# Mutating a minibinder against a bacterial RNase H type-1 domain-containing protein

The target was a bacterial RNase H type-1 domain-containing protein: MNSIVTLNIYTDGGSRGNPGDAAYGFYIETEEKRQVAKKGERLGTTTNNVAEYTGIYESLKWVSENLSLFPNLTKVNVFMDSLLAASQLKGIYKIKNAKLREIFFEIKSLEKKIKVPITYLHIPREQNRIADRLVNIALDGKY

The starting minibinder: MEEEIERIFEKFGLTEEEKREARDILEEAILYTDKEIAEFMRLLGNPRLGEAIKEAREYVRSQ

Backbone model:
Amino acid sequence: MNSIVTLNIYTDGGSRGNPGDAAYGFYIETEEKRQVAKKGERLGTTTNNVAEYTGIYESLKWVSENLSLFPNLTKVNVFMDSLLAASQLKGIYKIKNAKLREIFFEIKSLEKKIKVPITYLHIPREQNRIADRLVNIALDGKY
Amino acid sequence: MEEEIERIFEKFGLTEEEKREARDILEEAILYTDKEIAEFMRLLGNPRLGEAIKEAREYVRSQ
Repeated sequence: MNSIVTLNIYTDGGSRGNPGDAAYGFYIETEEKRQVAKKGERLGTTTNNVAEYTGIYESLKWVSENLSLFPNLTKVNVFMDSLLAASQLKGIYKIKNAKLREIFFEIKSLEKKIKVPITYLHIPREQNRIADRLVNIALDGKY
Repeated sequence: MEEEIERIFEKFGLTEEEKREARDILEEAILYTDKEIAEFMRLLGNPRLGEAIKEAREYVRSQ
């Protein structure tokens, strides 16, 4: 069994309407594509952008609470299909919306707890299908 | 207002994925100062998407 040195996180968030009934989803795997964690959860009424940021926050919160499972961790990659979120988290674009800034600062606090480098990466929606499915399952509320 | 934003995006030939991205970006862009939007446009690196967002921002702010 290989030692885990990299976690790859896929996040998504969305609403039905904007604002609308919203949820986030995340999926975490090793570099070898072995599932580590997944979650989807309804958020109530909010915007697409808030849902997306919340998914990123919740995924990093999970990592921060489970660091003891990964004693050799050296890197975390966070993939999202939101160009805005990826650009803002990289520090390229400013964050003006007050709610997004609140979540952004919580994410930055989690980065300090995790302590290894975290990279934020924009990917096409079709490469984010597992996270997207977790959002939709949460919004639908059934299996 | 939504109809005019859609017309602007069609004018620039945005794909459906680009339109979704543009709508999310627009929520922040309408809050930017003119200086901040200029820096945003310089960093975006996609002229079609950038011009569509800039034109939509000007339309929304003029309402």

Every structure and every effect on binding described here was predicted by computation rather than measured.

## E28R + L31A + Y32M

The first candidate, E28R + L31A + Y32M, ranked far lower than the starting design, which remained the template. On binder helix 2, E28 had hydrogen-bonded to target Q88 and the backbone of K96 and N97. Binder L31 had rested against target K96 and N97, and Y32, in the following binder loop, against target K94 and K96. The mutant could not be placed reliably on the target, and no single mutation could be blamed.

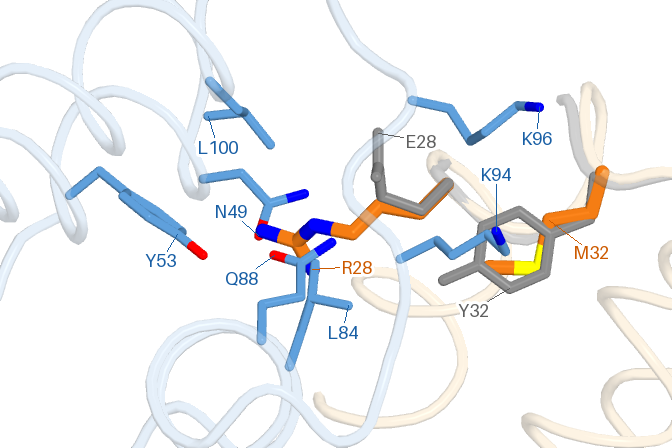
E28R and Y32M overlaid on the template's pose, with old side chains gray, new ones orange and target residues, including Q88, K94 and K96, blue. Dashes in these pictures mark polar contacts in a single prediction; the text follows the consensus of the predictions, so the two can differ.

## I25M

With I25M, on helix 2, the modelled interaction got much stronger. Isoleucine had only grazed target L83 and L84, whereas methionine settled against both, probably because its longer, flexible side chain could reach this hydrophobic patch. Binder E28 also gained contact with target I95, while binder E21 lost its hydrogen bond to target H122. This candidate became the template.

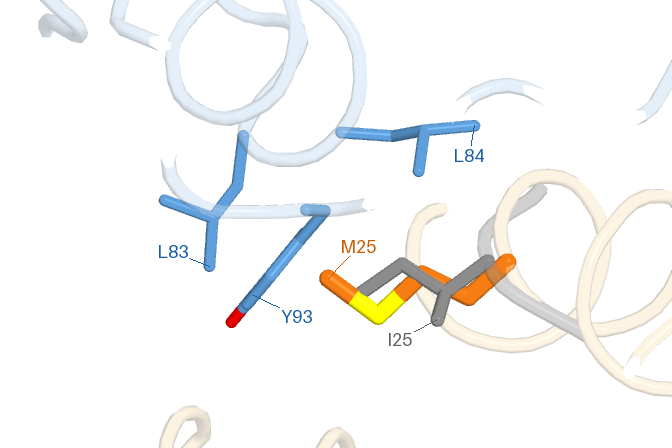
I25M beside target L83, L84 and Y93.

## L31E

L31E, on helix 2, was predicted to destabilize the complex. Glutamate kept leucine's contact with target K96 but not with N97, and binder E28 and L43 lost touch with target I95 and Y93, respectively. A carboxylate near a lysine might look attractive, but no salt bridge appeared, suggesting that this position relied on fit more than charge.

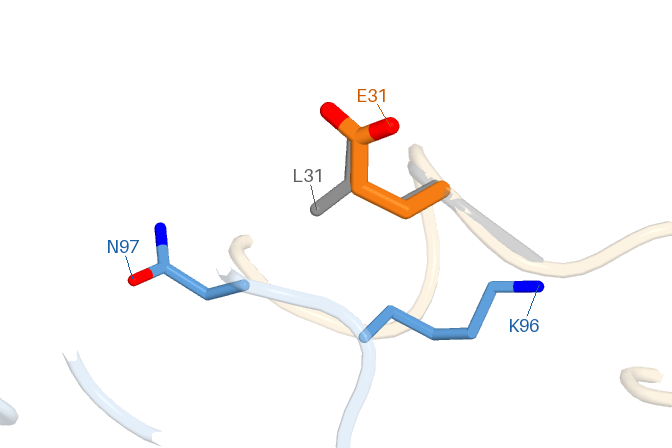
L31E with target K96 and N97.

## L43F

The modelled interface deteriorated sharply with L43F, on helix 3. Leucine had lain against target I92 and Y93; phenylalanine retained only I92, and binder L31 came away from target N97. The rigid ring may have been too bulky to sit properly on this target loop, hydrophobic though the surface was.

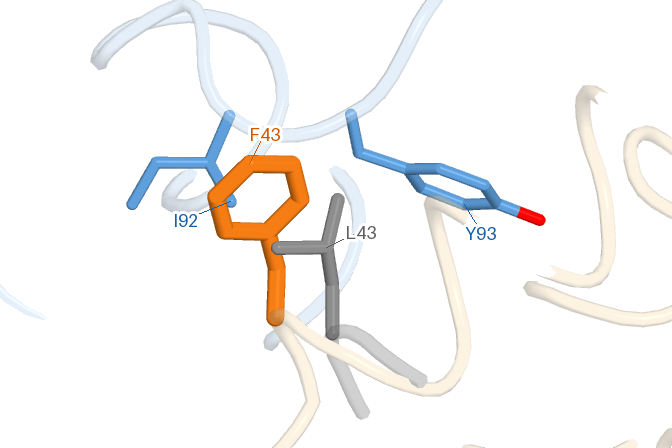
L43F with target I92 and Y93.

## E21I

E21I, on helix 2, was predicted to be strongly deleterious. Isoleucine touched target L83 just as glutamate had, but its neighbours rearranged. Binder M25 traded target L83 for Y93, and binder D24 and E28 lost their packing against target N49 and L84, respectively. New hydrogen bonds from binder E27 to target T47 and the N49 backbone did not compensate. A β-branched residue here perhaps disturbed the seating of the helix.

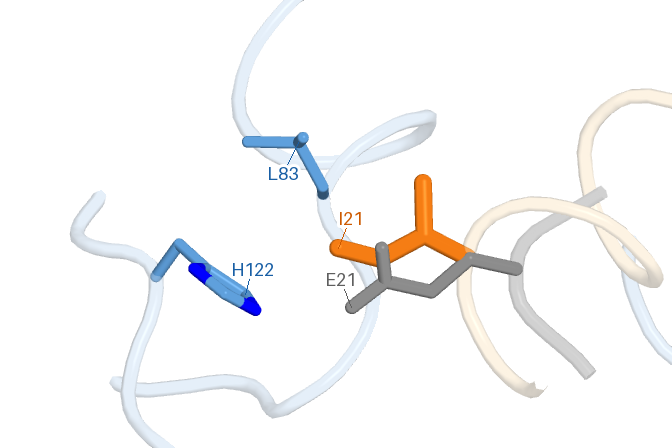
E21I near target L83 and H122.

## L31F

The L31F candidate ranked far below the template. Like glutamate before it, phenylalanine stayed against target K96 and gave up N97. Hydrophobicity alone was apparently no substitute for leucine's shape, although this small change in contacts did not explain the size of the drop.

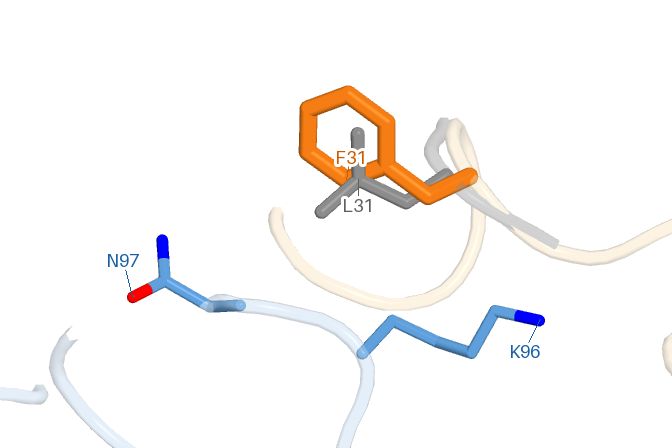
L31F alongside target K96 and N97.

## E21A + D24E + L44T

Combining E21A + D24E + L44T made the modelled interaction much weaker. On helix 2, binder D24 had hydrogen-bonded to target N48; the longer glutamate instead reached target S82 and the backbone of L83 and L84. Binder A21 still touched target L83, and T44, on binder helix 3, made fuller contact with it than leucine had. The pose shifted, however, and binder M25 left target L83 and L84 for Y93, while binder E28 lost target L84. That lost packing was a plausible cause, but could not be pinned on one mutation.

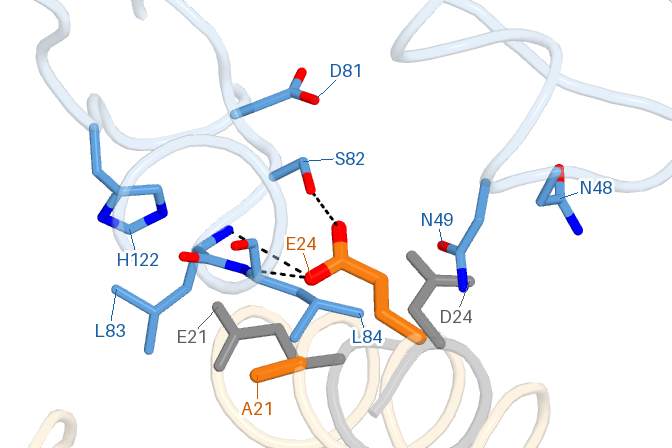
D24E and E21A among target residues including N48, N49, S82, L83 and L84.

## L31Y

L31Y was predicted to destabilize the complex severely. Tyrosine repeated the pattern of phenylalanine, keeping target K96 and losing N97, and its hydroxyl found no hydrogen-bonding partner on the target. Together, these results suggested that aromatic rings fitted poorly at this end of helix 2.

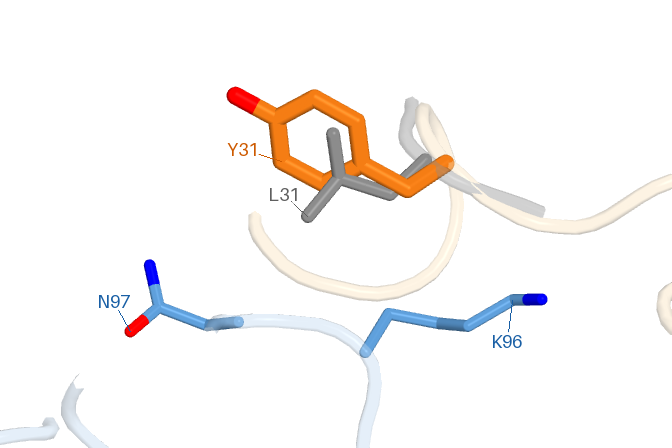
L31Y next to target K96 and N97.

## D24L + E28W + E36W

The candidate carrying D24L + E28W + E36W ranked much lower. No trustworthy binding arrangement emerged for it. In the template, binder D24 and E28 had supplied hydrogen bonds, and E36, on binder helix 3, had formed salt bridges with target K94 and K96. Hydrophobic replacements presumably removed this polar complementarity while adding bulk, though their separate costs remained unknown.

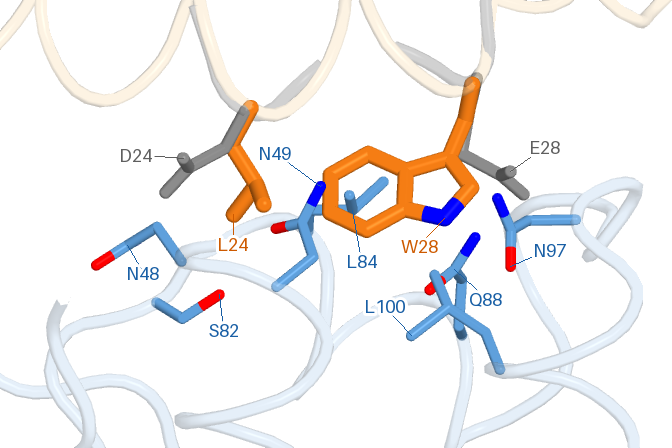
E28W and D24L superimposed on the template's pose, near target N48, N49, L84, Q88 and N97.

## R20K

R20K, on helix 2, was predicted to be neutral and was not carried forward. Lysine formed a salt bridge with target E52 and leaned against target R125, but, like arginine, it kept a positive charge close to that of R125. The new attraction may have been too modest to matter beside the persisting repulsion.

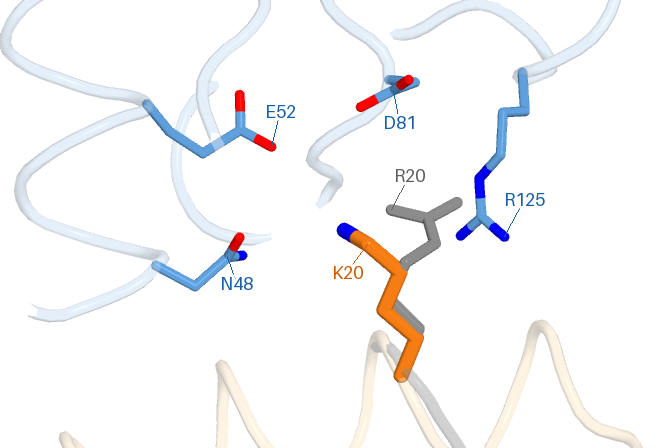
R20K with target N48, E52, D81 and R125.

## L31P

With L31P, the modelled interface deteriorated drastically. Leucine had lain against target K96 and N97, but the mutant had no dependable placement from which to read new contacts. Proline lacks a backbone amide hydrogen and restricts backbone geometry, so it may have distorted the end of helix 2 as well as removing leucine's packing.

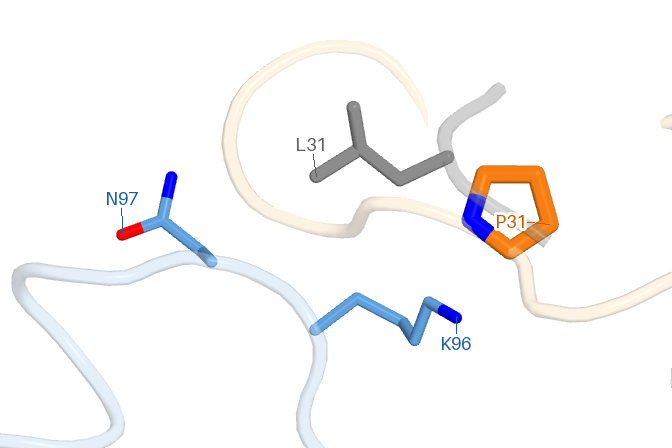
L31P laid over the template's pose, with target K96 and N97.

## R20I + E36Q + L44M

The modelled interaction got weaker with R20I + E36Q + L44M. Isoleucine removed the like charge near target R125, which binder E17 now contacted. Glutamine, however, lost the salt bridges to target K94 and K96 and scarcely reached either lysine. Binder M44 only brushed target Y93, and binder L43 lost its contact there. The missing salt bridges were a reasonable suspect, but E36Q was never tested alone.

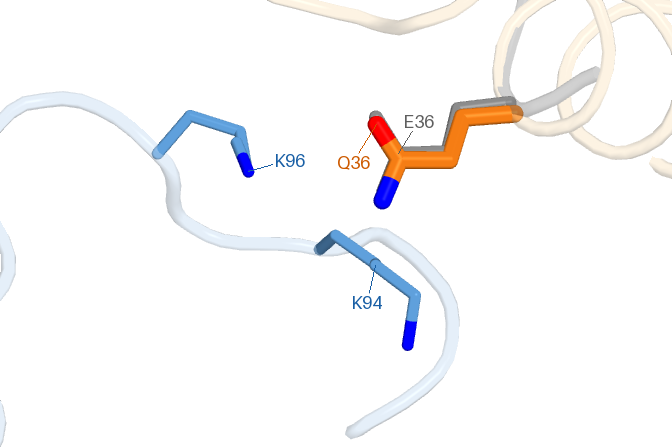
E36Q with target K94 and K96.

## E27S + E28K + Y32T

E27S + E28K + Y32T was predicted to be highly deleterious. The binder could not be positioned with confidence. Its E27 had hydrogen-bonded to target N18 and N49, and its Y32 to the backbone of target K94; shorter side chains probably could not span those distances. As in the first candidate, binder position 28 also became positive near target K96, a likely liability that neither candidate isolated.

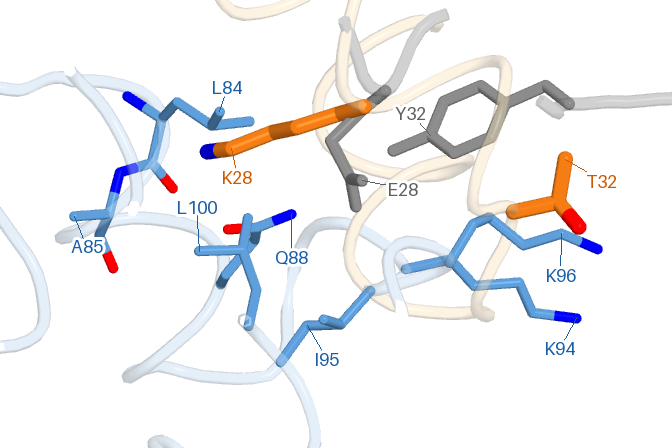
E28K and Y32T overlaid on the template's pose, near target L84, Q88, K94 and K96.

## D24R

D24R ranked far lower than the template. Arginine formed salt bridges with target E52 and D81, but gave up aspartate's hydrogen bond to target N48 and its packing against N49. Binder M25 also lost target L83, and binder E28 lost target L84 and its hydrogen bond to Q88. As with glutamate here, a longer side chain found new partners, seemingly at the expense of more valuable contacts along helix 2.

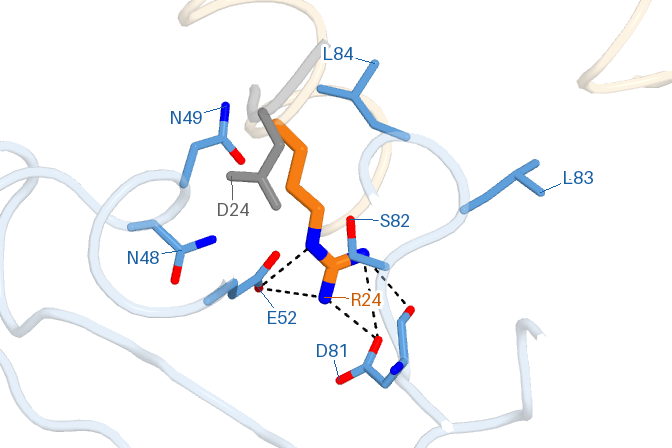
D24R among target residues including N48, N49, E52, D81 and S82.

## R7K + E21H + L43Q

The modelled interface improved with R7K + E21H + L43Q, and this candidate became the template. Binder H21 kept the contact with target L83 and added packing against target H122, while binder D24 gained target L84. Binder Q43 lay against target I92 and Y93, as leucine had. Neither arginine nor lysine at position 7, on binder helix 1, contacted the target consistently. The histidine ring offered the most visible explanation, but the credit belonged to the set.

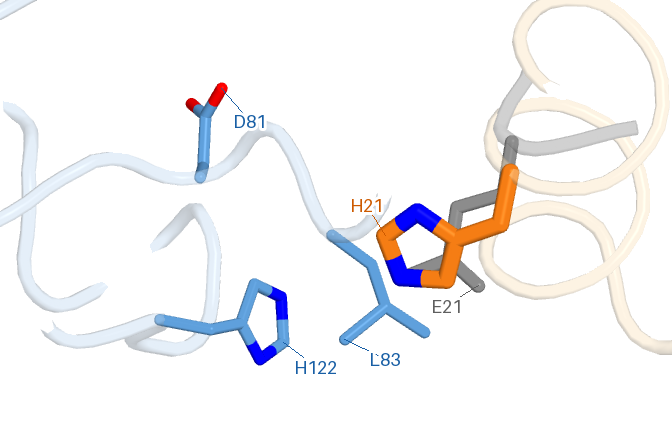
E21H with target D81, L83 and H122.

## I37M

I37M, on helix 3, was predicted to stabilize the complex and was carried into the template. Neither isoleucine nor methionine made lasting contact with the target, so the contacts did not explain the gain. An effect on how the binder's own helices fitted together was possible, but speculative.

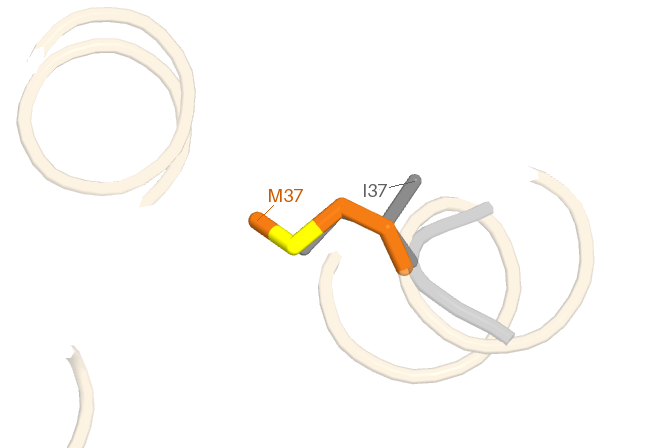
I37M, with no target residue near enough to be drawn.

## M25V + F40W + L44P

M25V + F40W + L44P weakened the modelled interaction. Valine kept target L84 but lost L83, consistent with the idea that methionine's reach mattered. On helix 3, tryptophan met target Y93 as phenylalanine had, while proline made no stable target contact and may have strained the helix. Binder Q43 also lost target Y93. Gains elsewhere, including a salt bridge from binder R20 to target D81, were not enough, and the mutations' individual effects could not be separated.

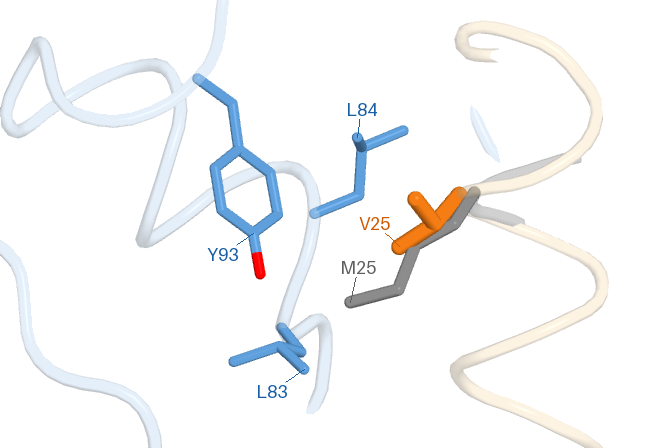
M25V beside target L83, L84 and Y93.

## E27F

E27F, on helix 2, was predicted to destabilize the complex greatly. Glutamate had hydrogen-bonded to target N18 and N49, which a phenyl ring could not do, and the mutant found no convincing position on the target. As a lone mutation, it suggested that these asparagines needed a polar partner.

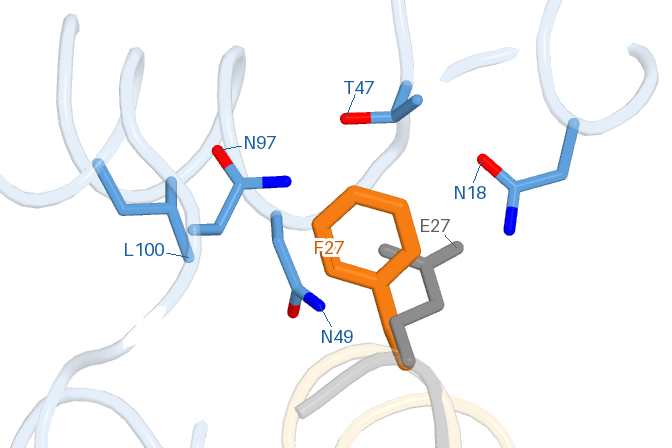
E27F placed on the template's pose, near target N18, T47 and N49.

## The final design: R7K + E21H + I25M + I37M + L43Q

The best design was the template left by I37M. It carried R7K + E21H + I25M + I37M + L43Q and ranked far higher than the starting minibinder.

Its sequence: MEEEIEKIFEKFGLTEEEKRHARDMLEEAILYTDKEMAEFMRQLGNPRLGEAIKEAREYVRSQ

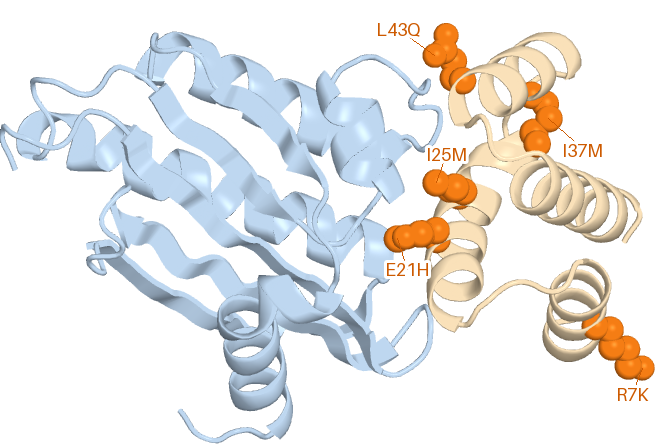
The whole final complex, with the target pale blue, the binder pale orange and side chains that differ from the start as orange spheres.

## What the predictions favored

The predictions favored a binder whose helix 2 combined well-placed acidic side chains with close packing. Binder D24 engaged target N48 and N49, binder E27 met target N18 and N49, and binder E28 hydrogen-bonded to target Q88 and the backbone of K96 and N97. Among them, a long, flexible methionine at binder position 25 covered target L83 and L84, and leucine at 31 outranked every replacement tried. Histidine at binder position 21, against target L83 and H122, was favored as part of a set.

Beyond that helix, the favored binders kept aromatic Y32 and acidic E36 against target K94 and K96, F40 against target Y93, and leucine or glutamine at 43 across target I92 and Y93. Methionine was preferred at binder position 37, for no evident reason.

The predictions disfavored aromatic rings at binder positions 27, 31 and 43, proline or glutamate at 31, isoleucine at 21 and arginine at 24, along with every combination that replaced E28 or E36. New salt bridges or hydrogen bonds did not rescue candidates that lost packing against target L83 or L84.